# Reshaping a minibinder for an Arabidopsis proteasome subunit

Our target was proteasome subunit alpha type-6-B from Arabidopsis thaliana: MSRGSGAGYDRHITIFSPEGRLFQVEYAFKAVKAAGITSIGVRGKDSVCVVTQKKVPDKLLDQSSVSHLFPVTKYLGLLATGMTADSRSLVQQARNEAAEFRFQYGYEMPADILAKWIADKSQVYTQHAYMRPLGVVAMVLGIDEERGPLLYKCDPAGHFYGHKATSAGMKEQEAVNFLEKKMKENPAFTYDETVQTAISALQSVLQEDFKATEIEVGVVRADDPLFRSLRTEEIDEHLTAISERD

We started from this 66-residue minibinder: SPLRFLASLTDEEIEQMRSKNEDAFQKLMQAIFDGDPNAEEILKEFFSQKGFTKEEKEKFLKKFFQ

Predicted starting complex, target first:
Amino acid sequence: MSRGSGAGYDRHITIFSPEGRLFQVEYAFKAVKAAGITSIGVRGKDSVCVVTQKKVPDKLLDQSSVSHLFPVTKYLGLLATGMTADSRSLVQQARNEAAEFRFQYGYEMPADILAKWIADKSQVYTQHAYMRPLGVVAMVLGIDEERGPLLYKCDPAGHFYGHKATSAGMKEQEAVNFLEKKMKENPAFTYDETVQTAISALQSVLQEDFKATEIEVGVVRADDPLFRSLRTEEIDEHLTAISERD
Amino acid sequence: SPLRFLASLTDEEIEQMRSKNEDAFQKLMQAIFDGDPNAEEILKEFFSQKGFTKEEKEKFLKKFFQ
Repeated sequence: MSRGSGAGYDRHITIFSPEGRLFQVEYAFKAVKAAGITSIGVRGKDSVCVVTQKKVPDKLLDQSSVSHLFPVTKYLGLLATGMTADSRSLVQQARNEAAEFRFQYGYEMPADILAKWIADKSQVYTQHAYMRPLGVVAMVLGIDEERGPLLYKCDPAGHFYGHKATSAGMKEQEAVNFLEKKMKENPAFTYDETVQTAISALQSVLQEDFKATEIEVGVVRADDPLFRSLRTEEIDEHLTAISERD
Repeated sequence: SPLRFLASLTDEEIEQMRSKNEDAFQKLMQAIFDGDPNAEEILKEFFSQKGFTKEEKEKFLKKFFQ
């Protein structure tokens, strides 16, 4: 793989927009934070869970139109936060690439291949004058036949890494600190623990008790590897379990 | 400059500006990020909204024009 090392090391790469303006990768990272959405990803023993805030700015909007969580294939989920137009463009291109992959190679695109493609797409902007980076952080989740549950995070600098737990957006370091503590206490989460740890991390760092309608939760499980978003009732059950434990 | 303004915002400042008018803030950030030549006018319109004190306006405008 031709990816760089460490997510933060390339944030100061200087690139130019099509208009000839100086554009640093750090501006793309800040644009992701400016969206104001915190996201958490947790990989358990046999599952992966991502959770993100769902802010609906207008009560008359269809809530599905403001989703940050997307199927790329039946088996691959993508969480994309940051600049909305960039996020939607990335999702559409990822779906097209996954369909092209299946057509060309005859099998479903693996999670690591999708993550690499996203990172390579972002890296193009760091190598071409007059292009700006995408203002998006992406999390890819899926079940791999050989490696089991996989969670990748792709940043605007063109890096991607497999994670046991990660976050994006506001309060990122606080979320990482919470997740590191939880993983030290329990290195092999069950499915329920995976989901509830992800939700707890989000609630802890934002200091909010979310309603089920205020978050999106996406999962893949080794015994049912179809990517899906949890229904409101399922999210409520997890929120209740967290509340009763605390 | 507009890009330096974006880079200079703290998490607290982002939340402060978002809380006043999230849709307008996102339009402003998109304009800055895209290098829109009207970003300065969009910023001035953003701060013309009710709910910004003079101190808040001056702080953010100072950052924008540094």

Let's picture the site. A target helix offered Y27, the lysines K30 and K33, and the small alanines A28, A31, A34 and A35. Nearby loops supplied G36, K55, M83, R132 through G135, and M170. The binder met this surface with its first three helices.

All the structures and binding outcomes here were computed by a model, not measured. Each trial changed the current lead, meaning the best design so far, and was compared with it.

## Trial 1: E15I/R18S

We began in the binder's second helix, where E15 grazed target M170, and R18 rested on target G36 near the like-charged K55. Together, the replacements were predicted to weaken binding. I15 settled against M170, but S18 made no lasting contact. Serine may have been too short, although the pair left the cause uncertain.

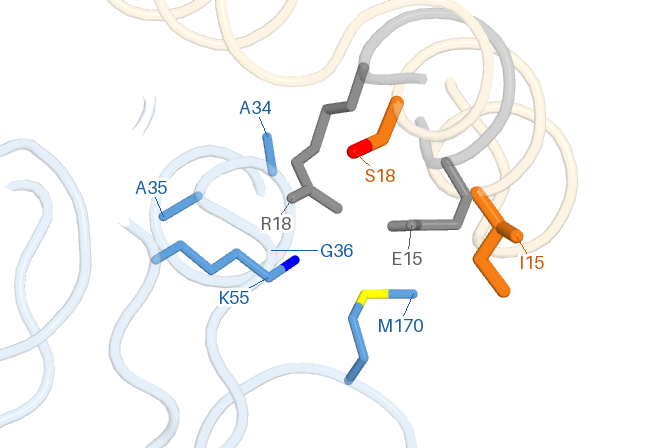
R18S and E15I with target A34, A35, G36, K55 and M170; old side chains are gray, new ones orange and target residues blue. Each close-up shows one of several predicted models, with close polar atoms joined by dashes; a bond that most other predictions lack is treated as absent in the text.

## Trial 2: L3F/R18V/F25V/P37W

Binder L3 lay against target F23 and Y27, R18 against G36, and F25 against A34, while P37 sat in a loop with no regular partner. Computed binding went down sharply. The binder could no longer be placed reliably, so no individual replacement could be blamed.

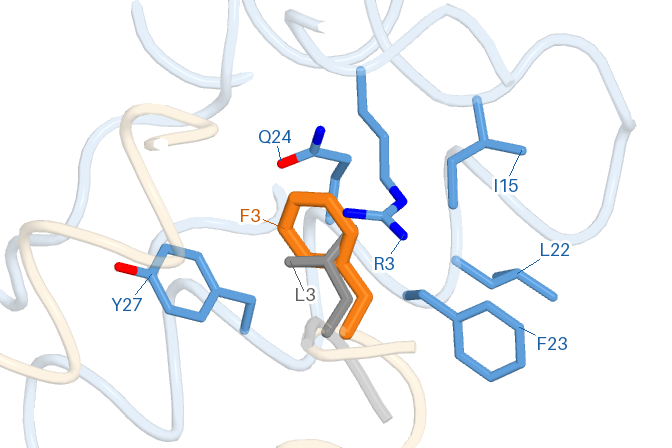
L3F with target R3, I15, L22, F23, Q24 and Y27.

## Trial 3: D11I/R18W/G35E/D36S

Binder D11 formed a salt bridge with target K33 and touched M170, R18 met target G36, and the binder's loop residues G35 and D36 had no steady contacts. This variant scored far below the current lead, and its position on the target was uncertain. Removing the charge opposite K33 was one plausible cost among several.

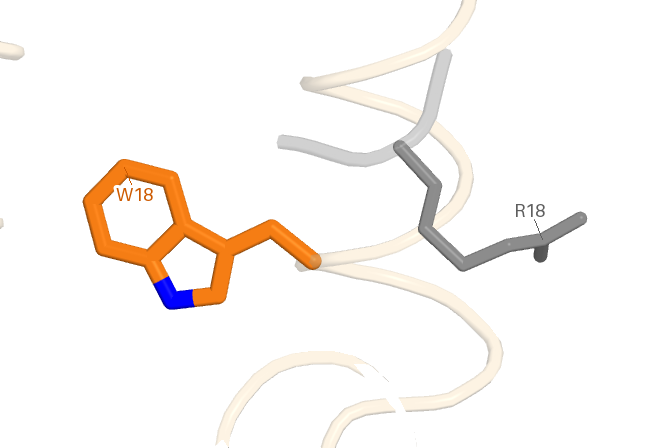
R18W, with the old binder laid onto the new pose and no target residue near enough to draw.

## Trial 4: Q30Y

Now consider the binder's third helix, where Q30 only brushed target M83 and R132. Tyrosine left computed binding about level. It leaned on M83 and hydrogen-bonded to the backbone of target G82, but binder Q26 lost its bond to target A34. Gain and loss may have cancelled, and the starting design stayed.

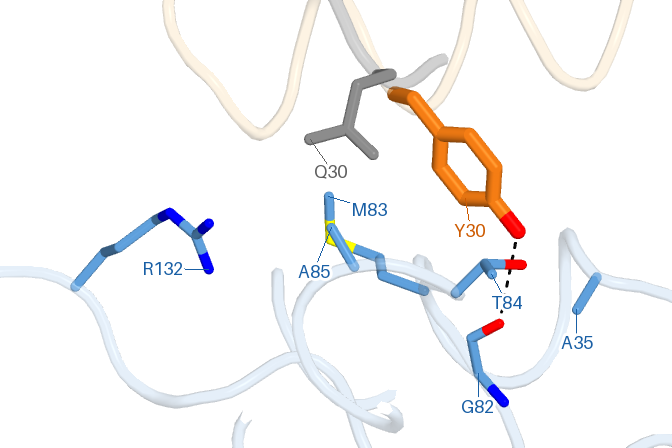
Q30Y with target A35, G82, M83, T84, A85 and R132.

## Trial 5: A7M

In the binder's first helix, A7 touched target Y27. With methionine there, the design scored about the same and was not kept. The longer side chain also reached target Y9, E26 and K30, while binder Q26 again lost its backbone bond. Touching more of the target was evidently not enough.

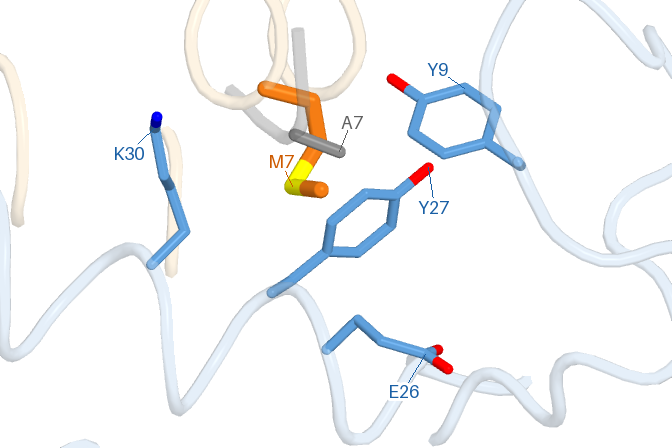
A7M with target Y9, E26, Y27 and K30.

## Trial 6: A7M/F33Y

The same replacement beside target Y27 came with a change at binder F33, whose ring nestled among target F23, A28, A31, M83, R132, L134 and G135. The pair was predicted to strengthen binding and became the current lead.

Y33 kept much of that packing and added a hydrogen bond to the backbone of target P133, while M7 lay along target E26, Y27 and K30. Since A7M alone had made little difference, tyrosine probably supplied the gain, perhaps with methionine's help. A ring tipped with a hydroxyl could both fill the hollow and meet its polar backbone.

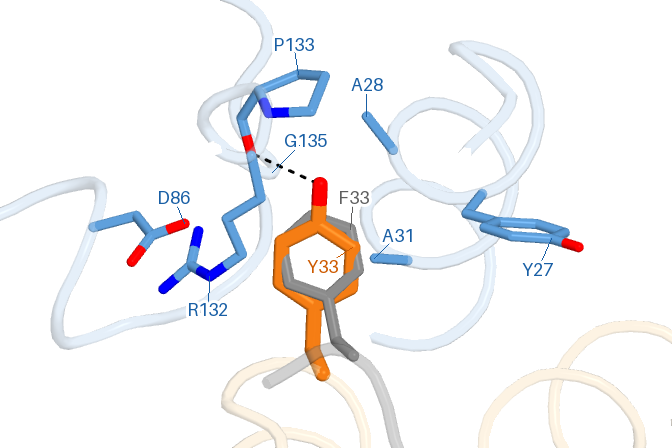
F33Y with target Y27, A28, A31, D86, R132, P133 and G135.

## Trial 7: Q26E

Binder Q26, in the third helix, now hydrogen-bonded to the backbone of target A35. Computed binding went down with glutamate, which bonded to target T84 instead. Glutamine can donate a hydrogen bond to a backbone carbonyl and charged glutamate cannot, which may have mattered in this version of the binder.

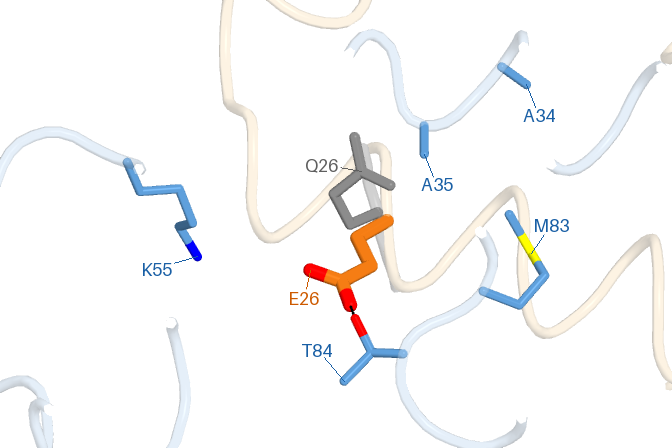
Q26E with target A34, A35, K55, M83 and T84.

## Trial 8: Q26E/Y33F

Here both binder residues had bonded to the target backbone, Q26 at A35 and Y33 at P133. The variant probably scored below the current lead. E26 reached target T84 and formed a salt bridge with K55, while F33 stayed in the hollow without the P133 bond. The salt bridge apparently did not repay the losses, though the hydroxyl's share was unclear.

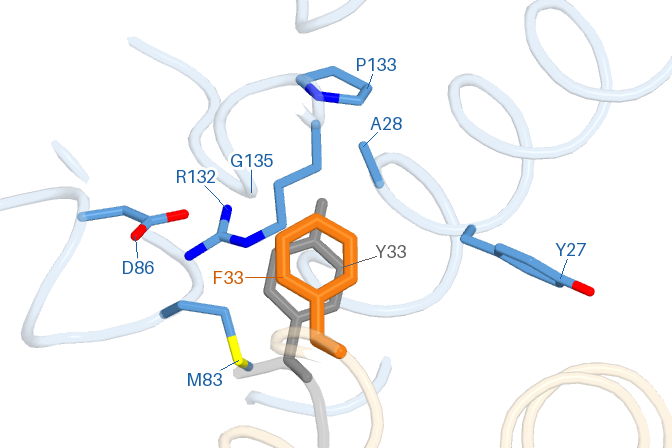
Y33F with target Y27, A28, M83, D86, R132, P133 and G135.

## Trial 9: R18Q

Binder R18 bonded to the backbone of target G36 but also pressed against K55, one positive charge beside another. Computed binding was essentially unchanged with glutamine, so arginine stayed. Q18 bonded to the backbone of target A35, and relief from repulsion may have balanced the lost packing.

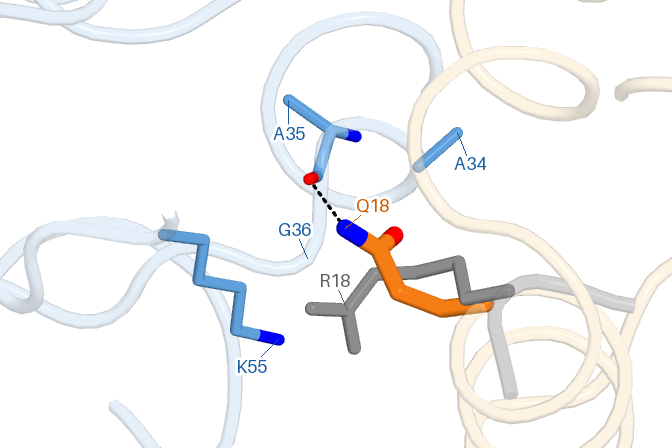
R18Q with target A34, A35, G36 and K55.

## Trial 10: M7Y/D11M/Q30I/Y33T

These replacements spanned the interface. Binder M7 lay along target E26, Y27 and K30, D11 paired with K33, Q30 met M83 and the A85 backbone, and Y33 filled its hollow. The set was predicted to weaken binding greatly, and no dependable placement emerged. Losing the ring and the salt bridge seemed likely causes, but neither was tested alone.

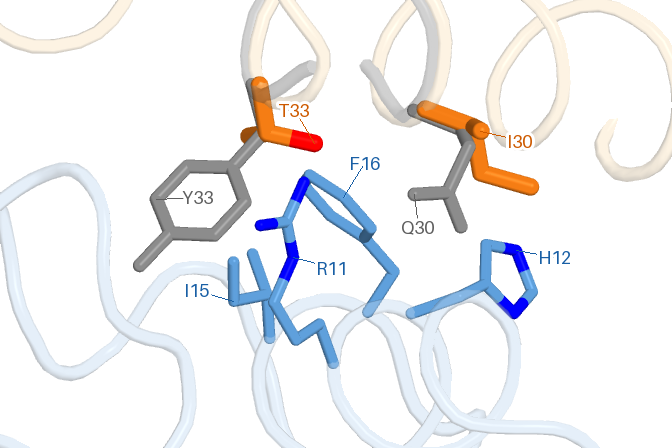
Y33T and Q30I, with the old binder laid onto the new pose, near target R11, H12, I15 and F16.

## Trial 11: F25Y

Binder F25, in the third helix, scarcely reached target A34. With tyrosine, computed binding went up by a large margin, and this design became the current lead.

Y25 rested on A34 and hydrogen-bonded to its backbone. Elsewhere, binder E22 gained contact with target K55, and binder M29 left A34. Notice that the only chemical addition was a hydroxyl. Alanine's small side chain leaves the backbone approachable, and the new bond probably anchored a previously loose ring.

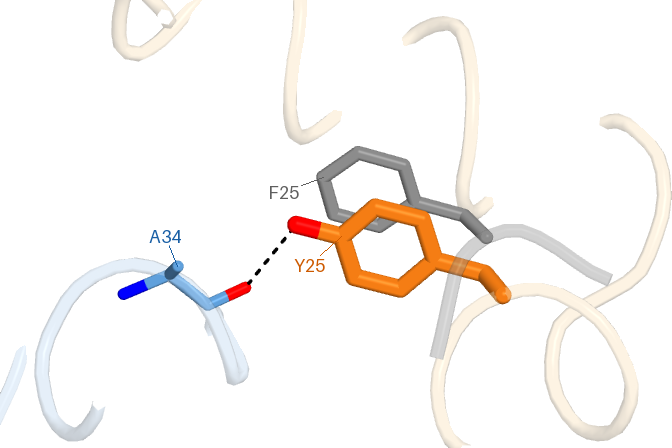
F25Y with target A34.

## Trial 12: Q26E

Binder Q26 still bonded to the backbone of target A35, now with Y25 next door. This time glutamate scored level with the current lead, and it was not carried forward. E26 again turned to target T84. Perhaps Y25's hold on the neighboring backbone made the A35 bond easier to spare.

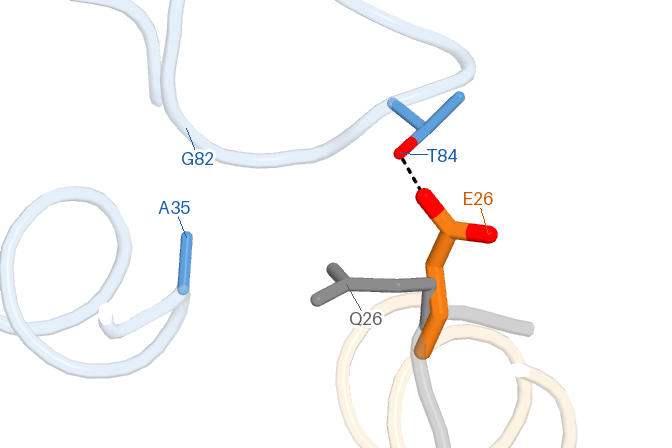
Q26E with target A35, G82 and T84.

## Trial 13: G35V

Binder G35, in the loop after the third helix, made only glancing contact with target R11. Valine scored far below the current lead and left the binder without a trustworthy position. The contacts did not explain this. One possibility was that valine, which branches close to the backbone, strained the loop.

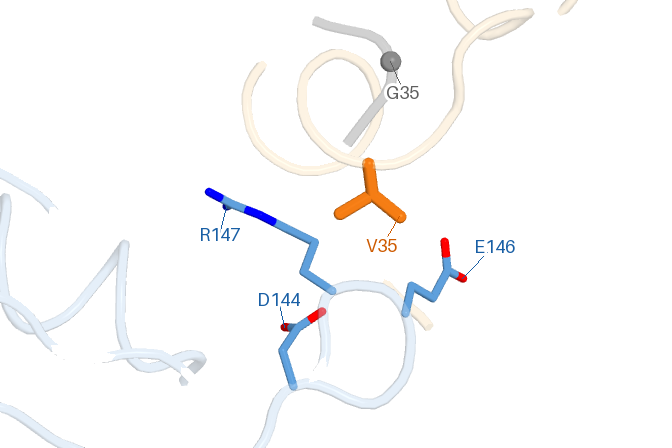
G35V, with the old binder laid onto the new pose, near target D144, E146 and R147.

## Trial 14: R18Q

By now binder R18 bonded to the backbones of target A35 and G36, still beside K55. Computed binding hardly moved with glutamine, and the current lead stood. Q18 kept the A35 bond and replaced the like-charge encounter with a hydrogen bond to K55, apparently an even trade for the G36 bond.

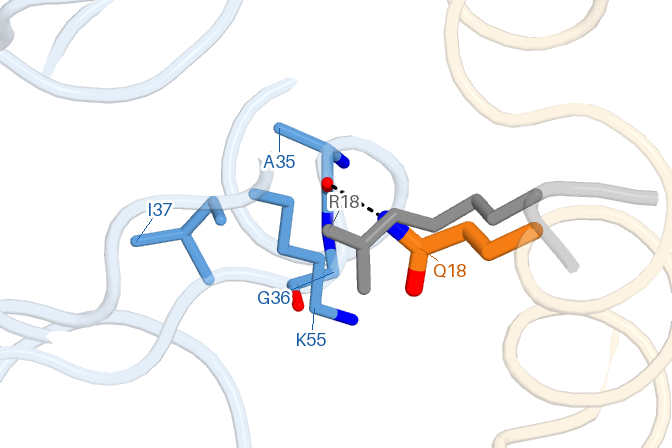
R18Q with target A35, G36, I37 and K55.

## Trial 15: R18Q/E22P/Q26E/F65N

Binder R18 and Q26 both bonded to target A35, E22 leaned on target K55, and F65, in the fifth helix, had no steady contact. The combination was predicted to leave binding much as it was, and was not kept. Q18 bonded to target A35 and K55, P22 touched K55 and V56, E26 bonded to T84, and N65 stayed unengaged. This region seemed to accept several arrangements.

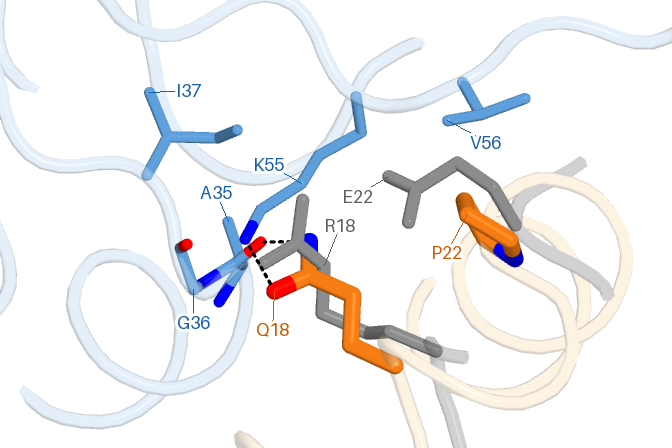
R18Q and E22P with target A35, G36, I37, K55 and V56.

## Trial 16: S1G/R18Q/G35Q/K50Y

Binder S1 and K50 had no regular target partners, G35 grazed target R11, and R18 sat against target A35, G36 and K55. The variant scored above the current lead, and all four replacements were carried forward.

Q18 again bonded to A35 and K55, while the other new residues made no lasting contact. Because R18Q alone had been neutral, the contacts did not account for the gain; the loop replacements may have acted through the binder's own shape. Binder position 35, at least, did not strictly require glycine.

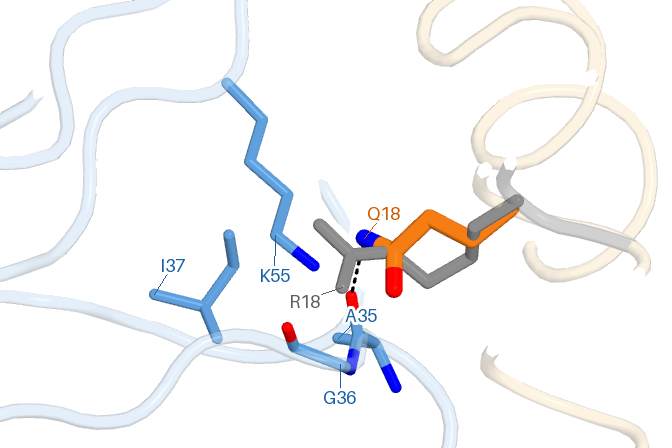
R18Q with target A35, G36, I37 and K55.

## Trial 17: I14Y

In the binder's second helix, I14 was tucked against target A34 and M170. Tyrosine was predicted to weaken binding severely. It touched target K30 and A34 but left M170, and binder L9 lost its backbone hydrogen bond to K30. The larger ring probably disturbed a close fit.

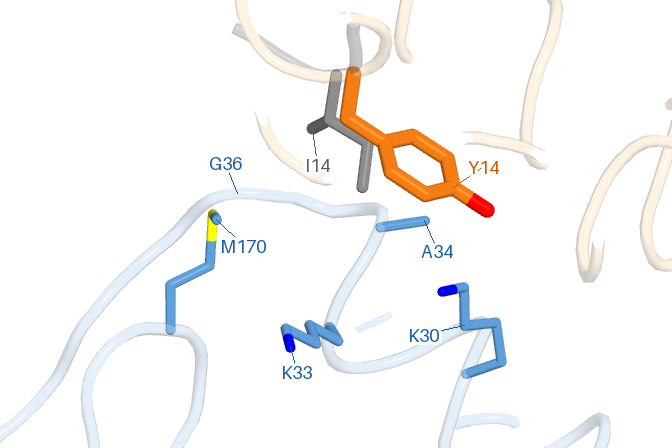
I14Y with target K30, K33, A34, G36 and M170.

## The design with S1G/A7M/R18Q/F25Y/F33Y/G35Q/K50Y

The overall best came from trial 16. It scored far above the starting design, with a confidently predicted interface.

Here is its sequence: GPLRFLMSLTDEEIEQMQSKNEDAYQKLMQAIYDQDPNAEEILKEFFSQYGFTKEEKEKFLKKFFQ

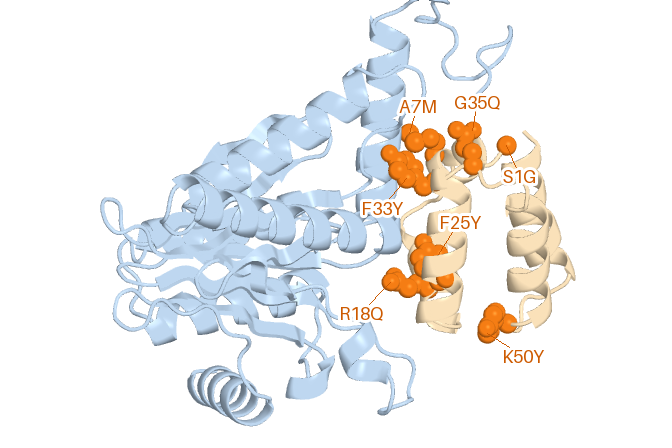
The whole final complex, with the target pale blue, the binder pale orange and side chains that differ from the start as orange spheres.

So what did this target want? Above all, the predictions favored aromatic side chains that could also hydrogen-bond to its backbone: binder Y25 at target A34 and, on less direct evidence, binder Y33 at target P133.

Around them, the favored design kept hydrophobic L3, L6 and M7 against the target helix near Y27 and K30, compact I14 against target A34 and M170, and M29 against target M83. The binder's acidic D11 and D34 paired with target K33 and R132, though neither salt bridge was tested alone. Glutamines at binder positions 18, 26 and 30 reached more target backbone, with arginine serving about equally at 18.

The predictions argued against a bulky tyrosine at binder position 14, valine at 35, and glutamate at 26 unless Y25 was present. They also disfavored the combinations that removed D11 or the rings at 25 or 33. What they favored was preserving the close packing and adding hydroxyls where rings already lay near the target's backbone.